The target is a MaoC-like domain-containing protein from the Terrabacteria group.

Target sequence: MSSSTTATSRDLRFGAVHVGDRLPEMRHAPTRLQLFRYSAVTWNTHRIHFDPDYAAHEGYPDVLVQSHLHGAFLVTLCTEWMGASGRLTRLEVSVRRYAVPGDVLVCAGEVTGVEQVEEGHGLVHLNVTETRESDNTVCAIATATIALPL

Starting minibinder sequence: MTVKEILKELEELGYSSEEIREMALVELLDEAFEFGKAIIEFDKNGEISKVIIVYKDGTTEIYDREEILKLVLEKLKKLQ

Every structure and binding outcome below was computed, and none was measured in an experiment.

When introduced into the starting binder, the replacements G36T, I39P, F42N and K44I were predicted to impair binding severely. The variant could not be placed reliably on the target, so only the old contacts offered clues. Binder G36 had made a backbone hydrogen bond to target S94, while I39 and F42, in the binder's first strand, had rested against target strand residues L88, T89, R90 and E92. Proline may have distorted the binder strand, and asparagine removed a large nonpolar surface. The starting design remained the parent.

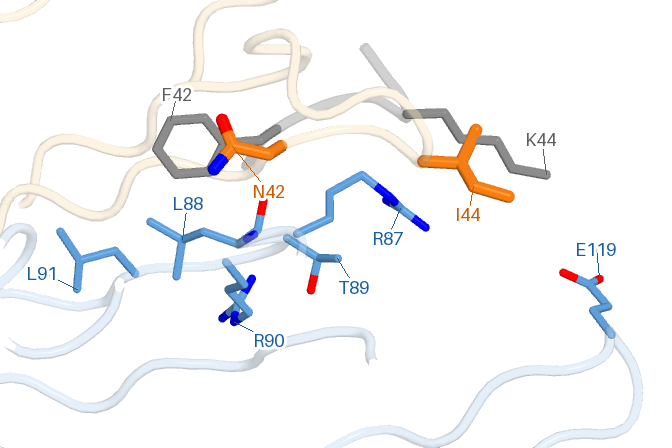
F42N and K44I near target R87 to L91, with the variant laid onto the parent's pose, old side chains in gray, new ones in orange and target residues in blue. These views use one predicted model apiece and draw its polar contacts as dashes; some don't hold up in repeat predictions, and the text doesn't count them.

The next variant combined E18Q, V26L, I40L and L79Q. Relative to the parent, its predicted affinity was greatly lowered. In the binder's second helix, V26 had fitted against target T42, N44 and H68, and the longer leucine lost N44. Binder F33 also lost target Y98, while positions 40 and 79 kept their partners and position 18 stayed off the interface. Leucine may have been too bulky at position 26, although its effect was not isolated.

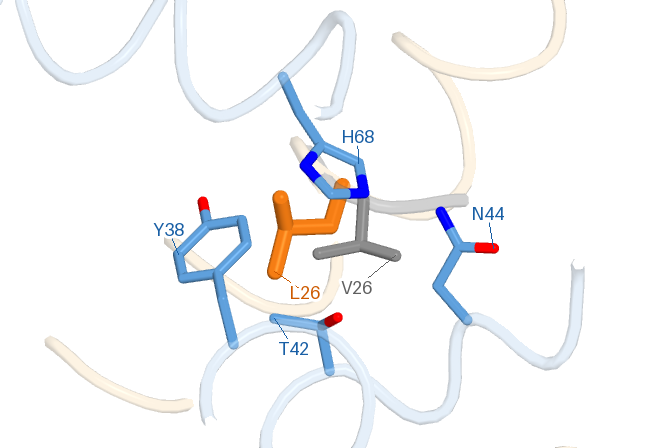
V26L beside target Y38, T42, N44 and H68.

A variant carrying L29T, F33Y, K37R and F42H was classed by the prediction as strongly affinity-reducing. Binder loop residue F33 had lain along target V95 to Y98, whereas the tyrosine sat against S67, H68, V93 and V95. Binder H42 kept the backbone bond to target T89 but lost L88, plausibly because histidine is a smaller, more polar partner for leucine. Binder R37 preserved the salt bridge to target E92.

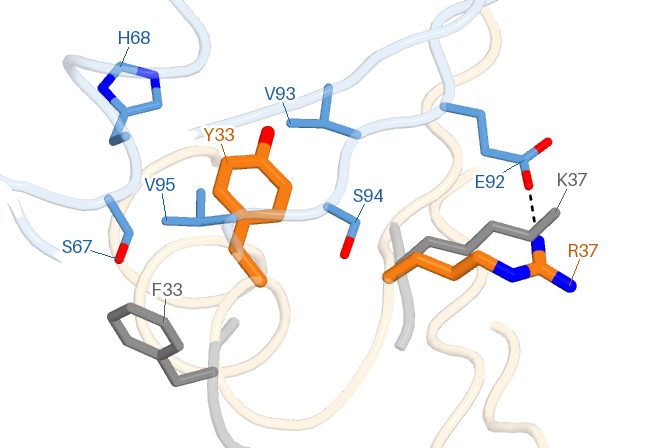
F33Y and K37R with target S67, H68 and E92 to V95, the parent laid onto the new pose.

On the next prediction, E19Q, L25I, D30E and F33M together would make binding much weaker. Binder E30 retained the aspartate's hydrogen bonds to target N44 and H49, and I25 made fuller contact with target H68. The clearest loss was in the binder loop, where M33 touched target S67 and V95 but gave up R96, R97 and Y98. A flexible methionine may have been a poor substitute for a flat ring.

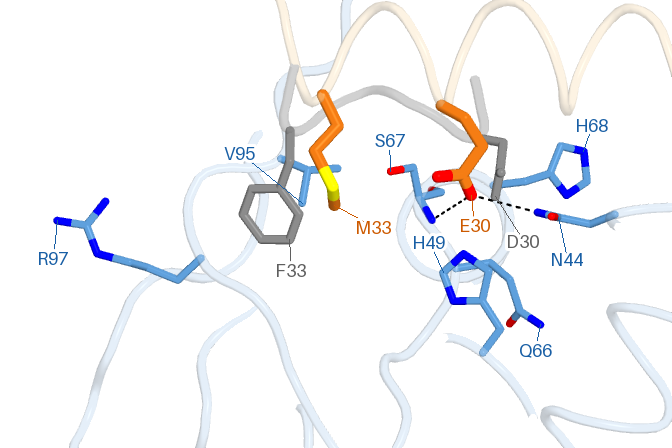
D30E and F33M among target N44, H49, S67, H68, V95 and R97.

Introducing M23I, V26S, F33Y and F35N improved predicted binding. Binder M23 had made no lasting contact, but I23 settled against target T42 and W43. Binder S26 turned a packing contact with target N44 into a hydrogen bond, a natural pairing of hydroxyl and amide, and binder E22 and L25 gained contacts with target H68. These gains along the helix apparently outweighed the losses: binder Y33 kept only target V95, and binder D30 lost its bond to target H49. Position 35 had no steady partner before or after. All four replacements were carried forward in the new parent.

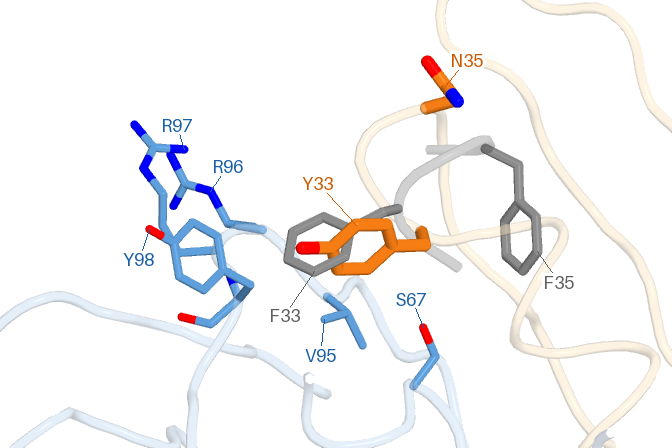
F33Y and F35N near target S67 and V95 to Y98.

Next came S26V, D30Y, Y33F and L69I. Against the new parent, modelled affinity was sharply lowered. Binder positions 26 and 30 both lost their hydrogen bonds to target N44, with the large Y30 bonding to target H46 instead. Binder E22 also lost its bond to target H68, and I23 its contact with target T42. This suggested a loosening of the whole helix once its polar hold on the target was gone.

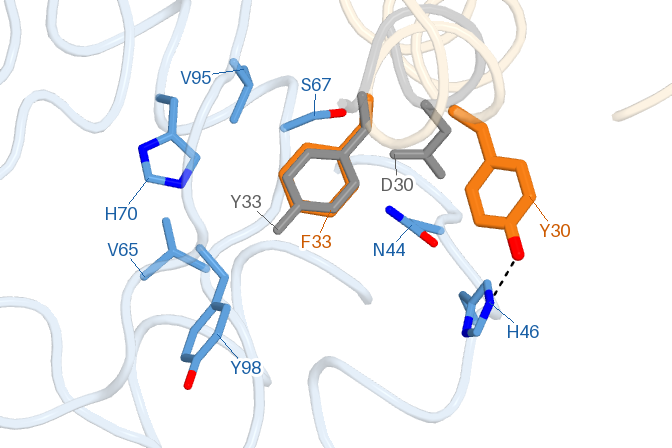
Y33F and D30Y with target N44, H46, S67, V95 and Y98.

For L29S, G36S, I40F and F42W, the computed classification was affinity-reducing. The contacts did not readily explain this. Both serines kept the existing interactions, binder F40 added packing against target V93, and W42 extended onto target R90 and L91. Binder E22 stopped packing against target H68 but gained a hydrogen bond to target Y38. Touching more of the target evidently did not guarantee a better fit.

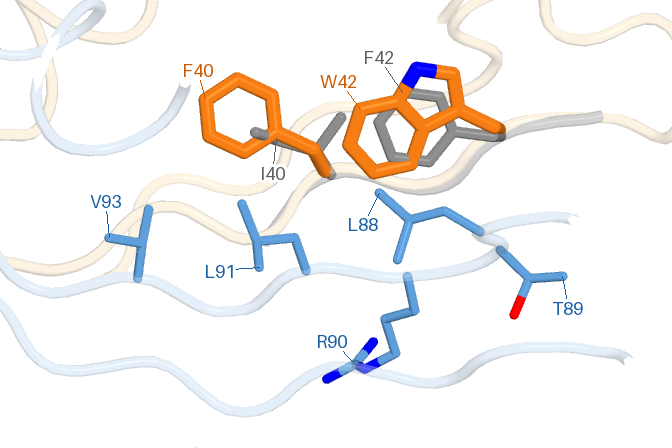
F42W and I40F against target L88 to L91 and V93.

As predicted here, K37R with F42Y would leave binding about the same. Binder R37, positively charged like lysine, kept the salt bridge to target E92 and the packing against E92 and S94. Binder Y42 kept a ring against target L88 and T89, along with the backbone bond to T89. Both replacements preserved the local chemistry, and neither was carried forward.

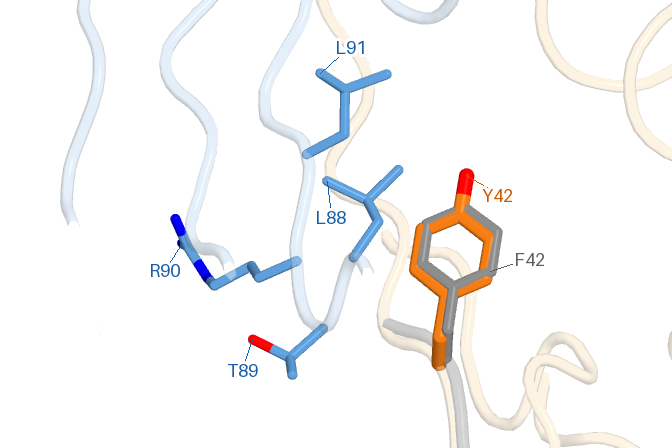
F42Y beside target L88, T89, R90 and L91.

When placed in the parent, E34P and E41Y improved modelled binding. Binder E41 had formed a salt bridge with target R90 in the starting design but only grazed it in this parent. Y41 both hydrogen-bonded to that arginine and lay against it, as suits a ring bearing a hydroxyl. Binder P34 brushed target V95 just as the glutamate had, though it may have stiffened the loop. The tyrosine offered the more visible explanation, but the two were not tested apart, and both entered the new parent.

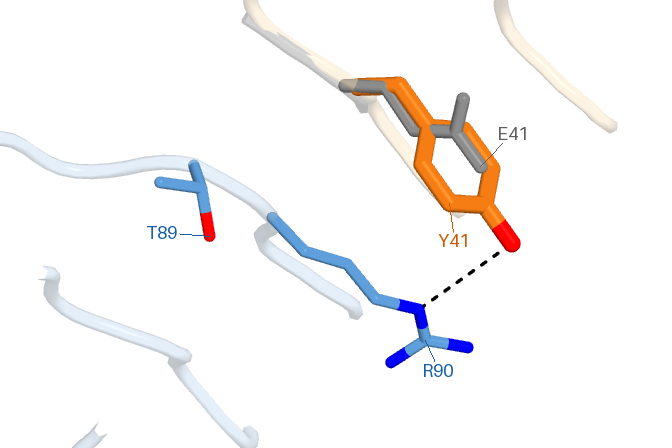
E41Y next to target T89 and R90.

The following variant paired S26V with N35I. Its predicted affinity fell far below the parent's. Binder V26 still touched target N44 and H68, but its side chain could not form the hydrogen bond to N44. Binder N35 had skimmed target V95, R96 and R97, while I35 found no steady partner. Either the missing bond or a nonpolar side chain left unpartnered in the loop could have contributed.

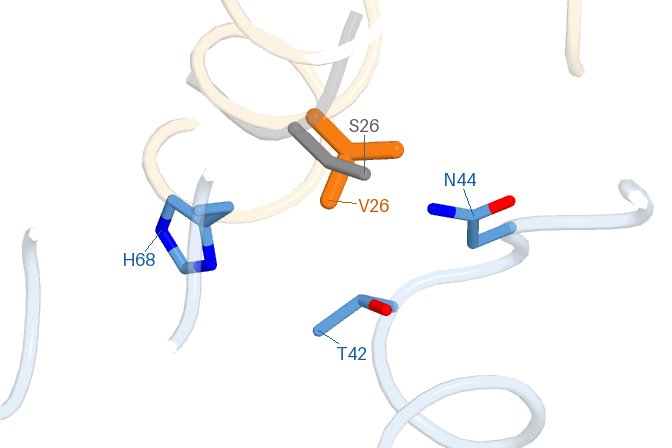
S26V among target T42, N44 and H68.

The combination of L25R, Y33R, P34K and L79I was predicted to be strongly affinity-reducing. Binder R25 and R33 still reached target H68 and V95, respectively, but I79 lost target T45, and binder S26 lost its hydrogen bond to target N44. The variant also added three positive charges, two in the loop near target R96 and R97, so repulsion may have played a part.

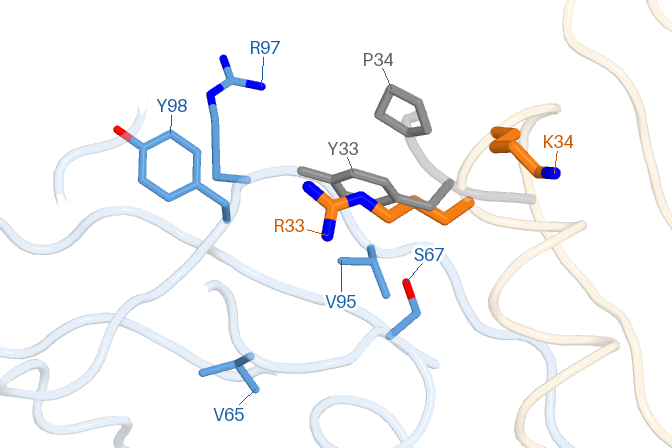
Y33R and P34K near target V65, S67, V95, R97 and Y98.

By computation, Y33W and I39F would make binding much weaker. Binder W33 gained a contact with target Y98. In the strand, however, binder I39 had spanned target R90 and E92, whereas F39 touched only E92, and the backbone hydrogen bond from binder G36 to target S94 disappeared. Isoleucine branches close to the backbone and favors strands, so exchanging it for a ring may have disturbed the pairing, as might the bulkier loop residue.

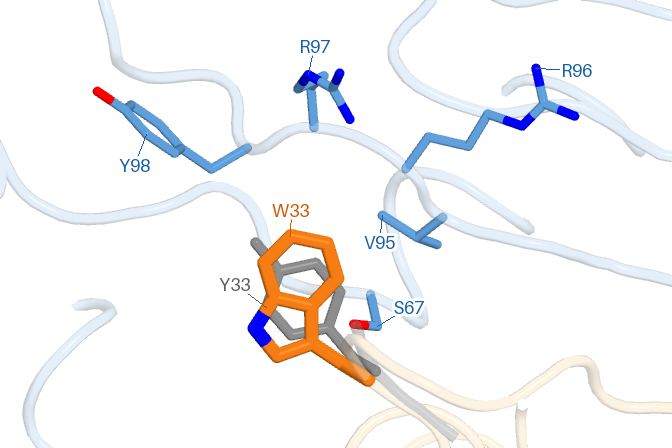
Y33W beside target S67 and V95 to Y98.

Adding D30E, K37R, I40F and L79F to the parent impaired predicted binding. Binder positions 37, 40 and 79 kept their contacts, and E30 added hydrogen bonds to target H49 and the backbone of S67. Binder S26, however, lost its bond to target N44. One reading is that the longer glutamate reached its new partners at the expense of the serine one helical turn away.

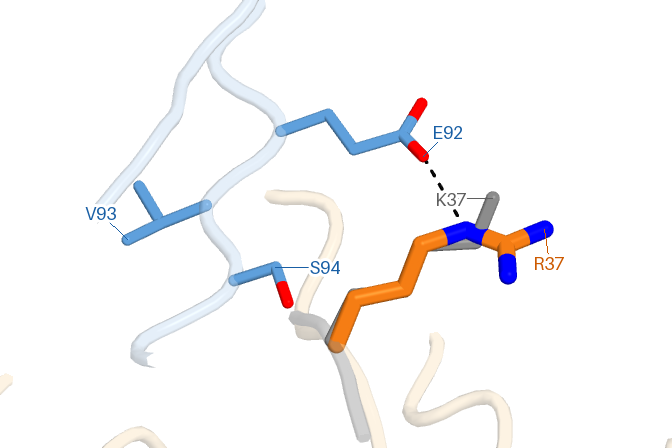
K37R with target E92, V93 and S94.

Another variant joined S26V to D30E. Relative to the parent, its expected affinity was lowered. Binder E30 again reached target H49, and Y33 gained a bond to the backbone of target Y98. Against this, binder V26 gave up the hydrogen bond to target N44, and binder I23 and K75 stopped packing against target T42 and W43, respectively. New bonds elsewhere did not seem to compensate for a poorer grip on this patch.

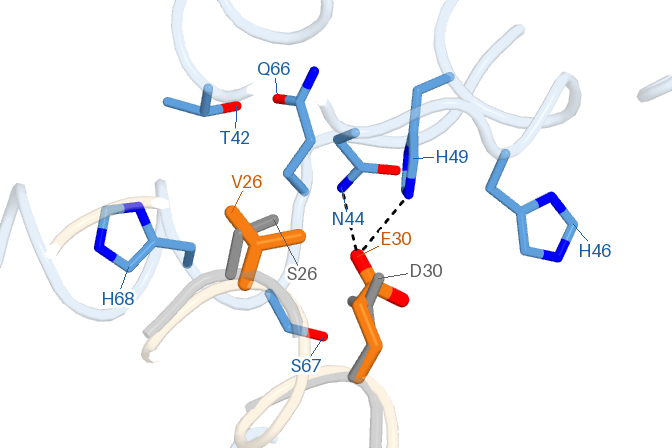
S26V and D30E among target T42, N44, H49, S67 and H68.

For L25Y with I39Y, the predicted classification was strongly affinity-reducing. Binder Y25 lay against target H68, as leucine had. Binder Y39 lost target R90, and G36 again lost its backbone bond to target S94. The same losses had accompanied I39F alongside a different replacement, which strengthened the inference that an aromatic ring suited position 39 poorly.

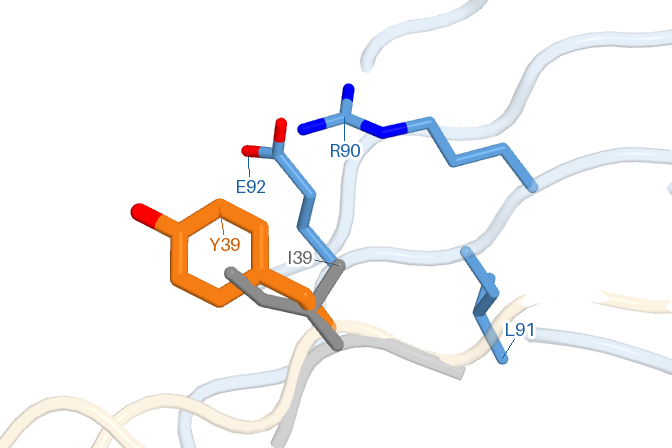
I39Y against target R90, L91 and E92.

According to the prediction, Y33F, Y41F, F42Y and L76I would make binding far weaker. No dependable bound arrangement emerged, so the new contacts were unknown. In the parent, binder Y33 had touched target V95, L76 had rested on target W43, and Y41 had hydrogen-bonded to target R90, which a phenylalanine side chain cannot do. F42Y had been tolerated earlier, making the other three replacements the likelier causes.

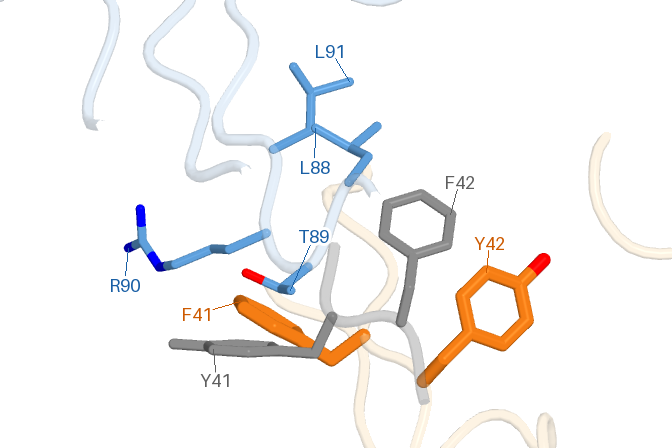
F42Y and Y41F near target L88 to L91, with the variant laid onto the parent's pose.

The best design overall carried M23I, V26S, F33Y, E34P, F35N and E41Y. Its predicted binding was far better than that of the starting design, and its interface was modelled with confidence.

Final sequence: MTVKEILKELEELGYSSEEIREIALSELLDEAYPNGKAIIYFDKNGEISKVIIVYKDGTTEIYDREEILKLVLEKLKKLQ

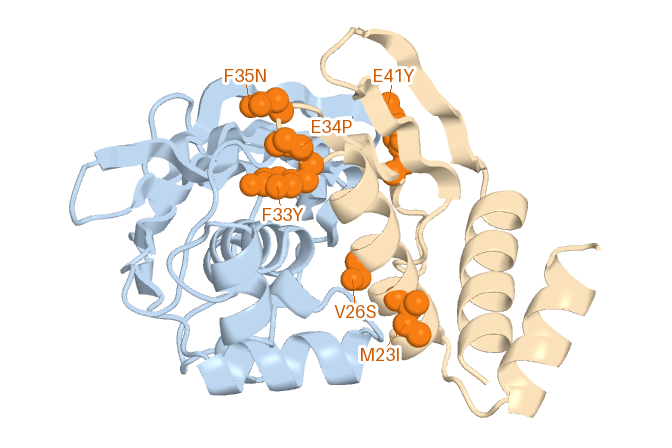
The whole final complex, with the target in pale blue, the binder in pale orange and side chains that differ from the start as orange spheres.

The predictions favor a binder that pairs a strand with the target's strand, using the backbones of binder A38, I40 and F42 to bond with target V93, L91 and T89, and that of G36 to reach target S94. Along this binder strand they favor a positive charge at 37 for target E92, isoleucine at 39 across target R90 and E92, tyrosine at 41 for target R90, and phenylalanine or tyrosine at 42 against target L88.

On the binder's second helix, they favor isoleucine at 23 against target T42 and W43, the small polar S26 and D30 bonded to target N44, and E22, L25 and L29 around target H68. Binder Y15, K75, L76 and L79 gathered around target W43, and Y33 covered target V95 from a loop containing P34 and N35.

Because replacements always came in groups, preferences at single positions remain inferences. With that caution, the predictions argue against proline or an aromatic ring at binder position 39, larger residues at 30, added positive charge at 33 and 34, and any change that costs binder S26 its hydrogen bond to target N44.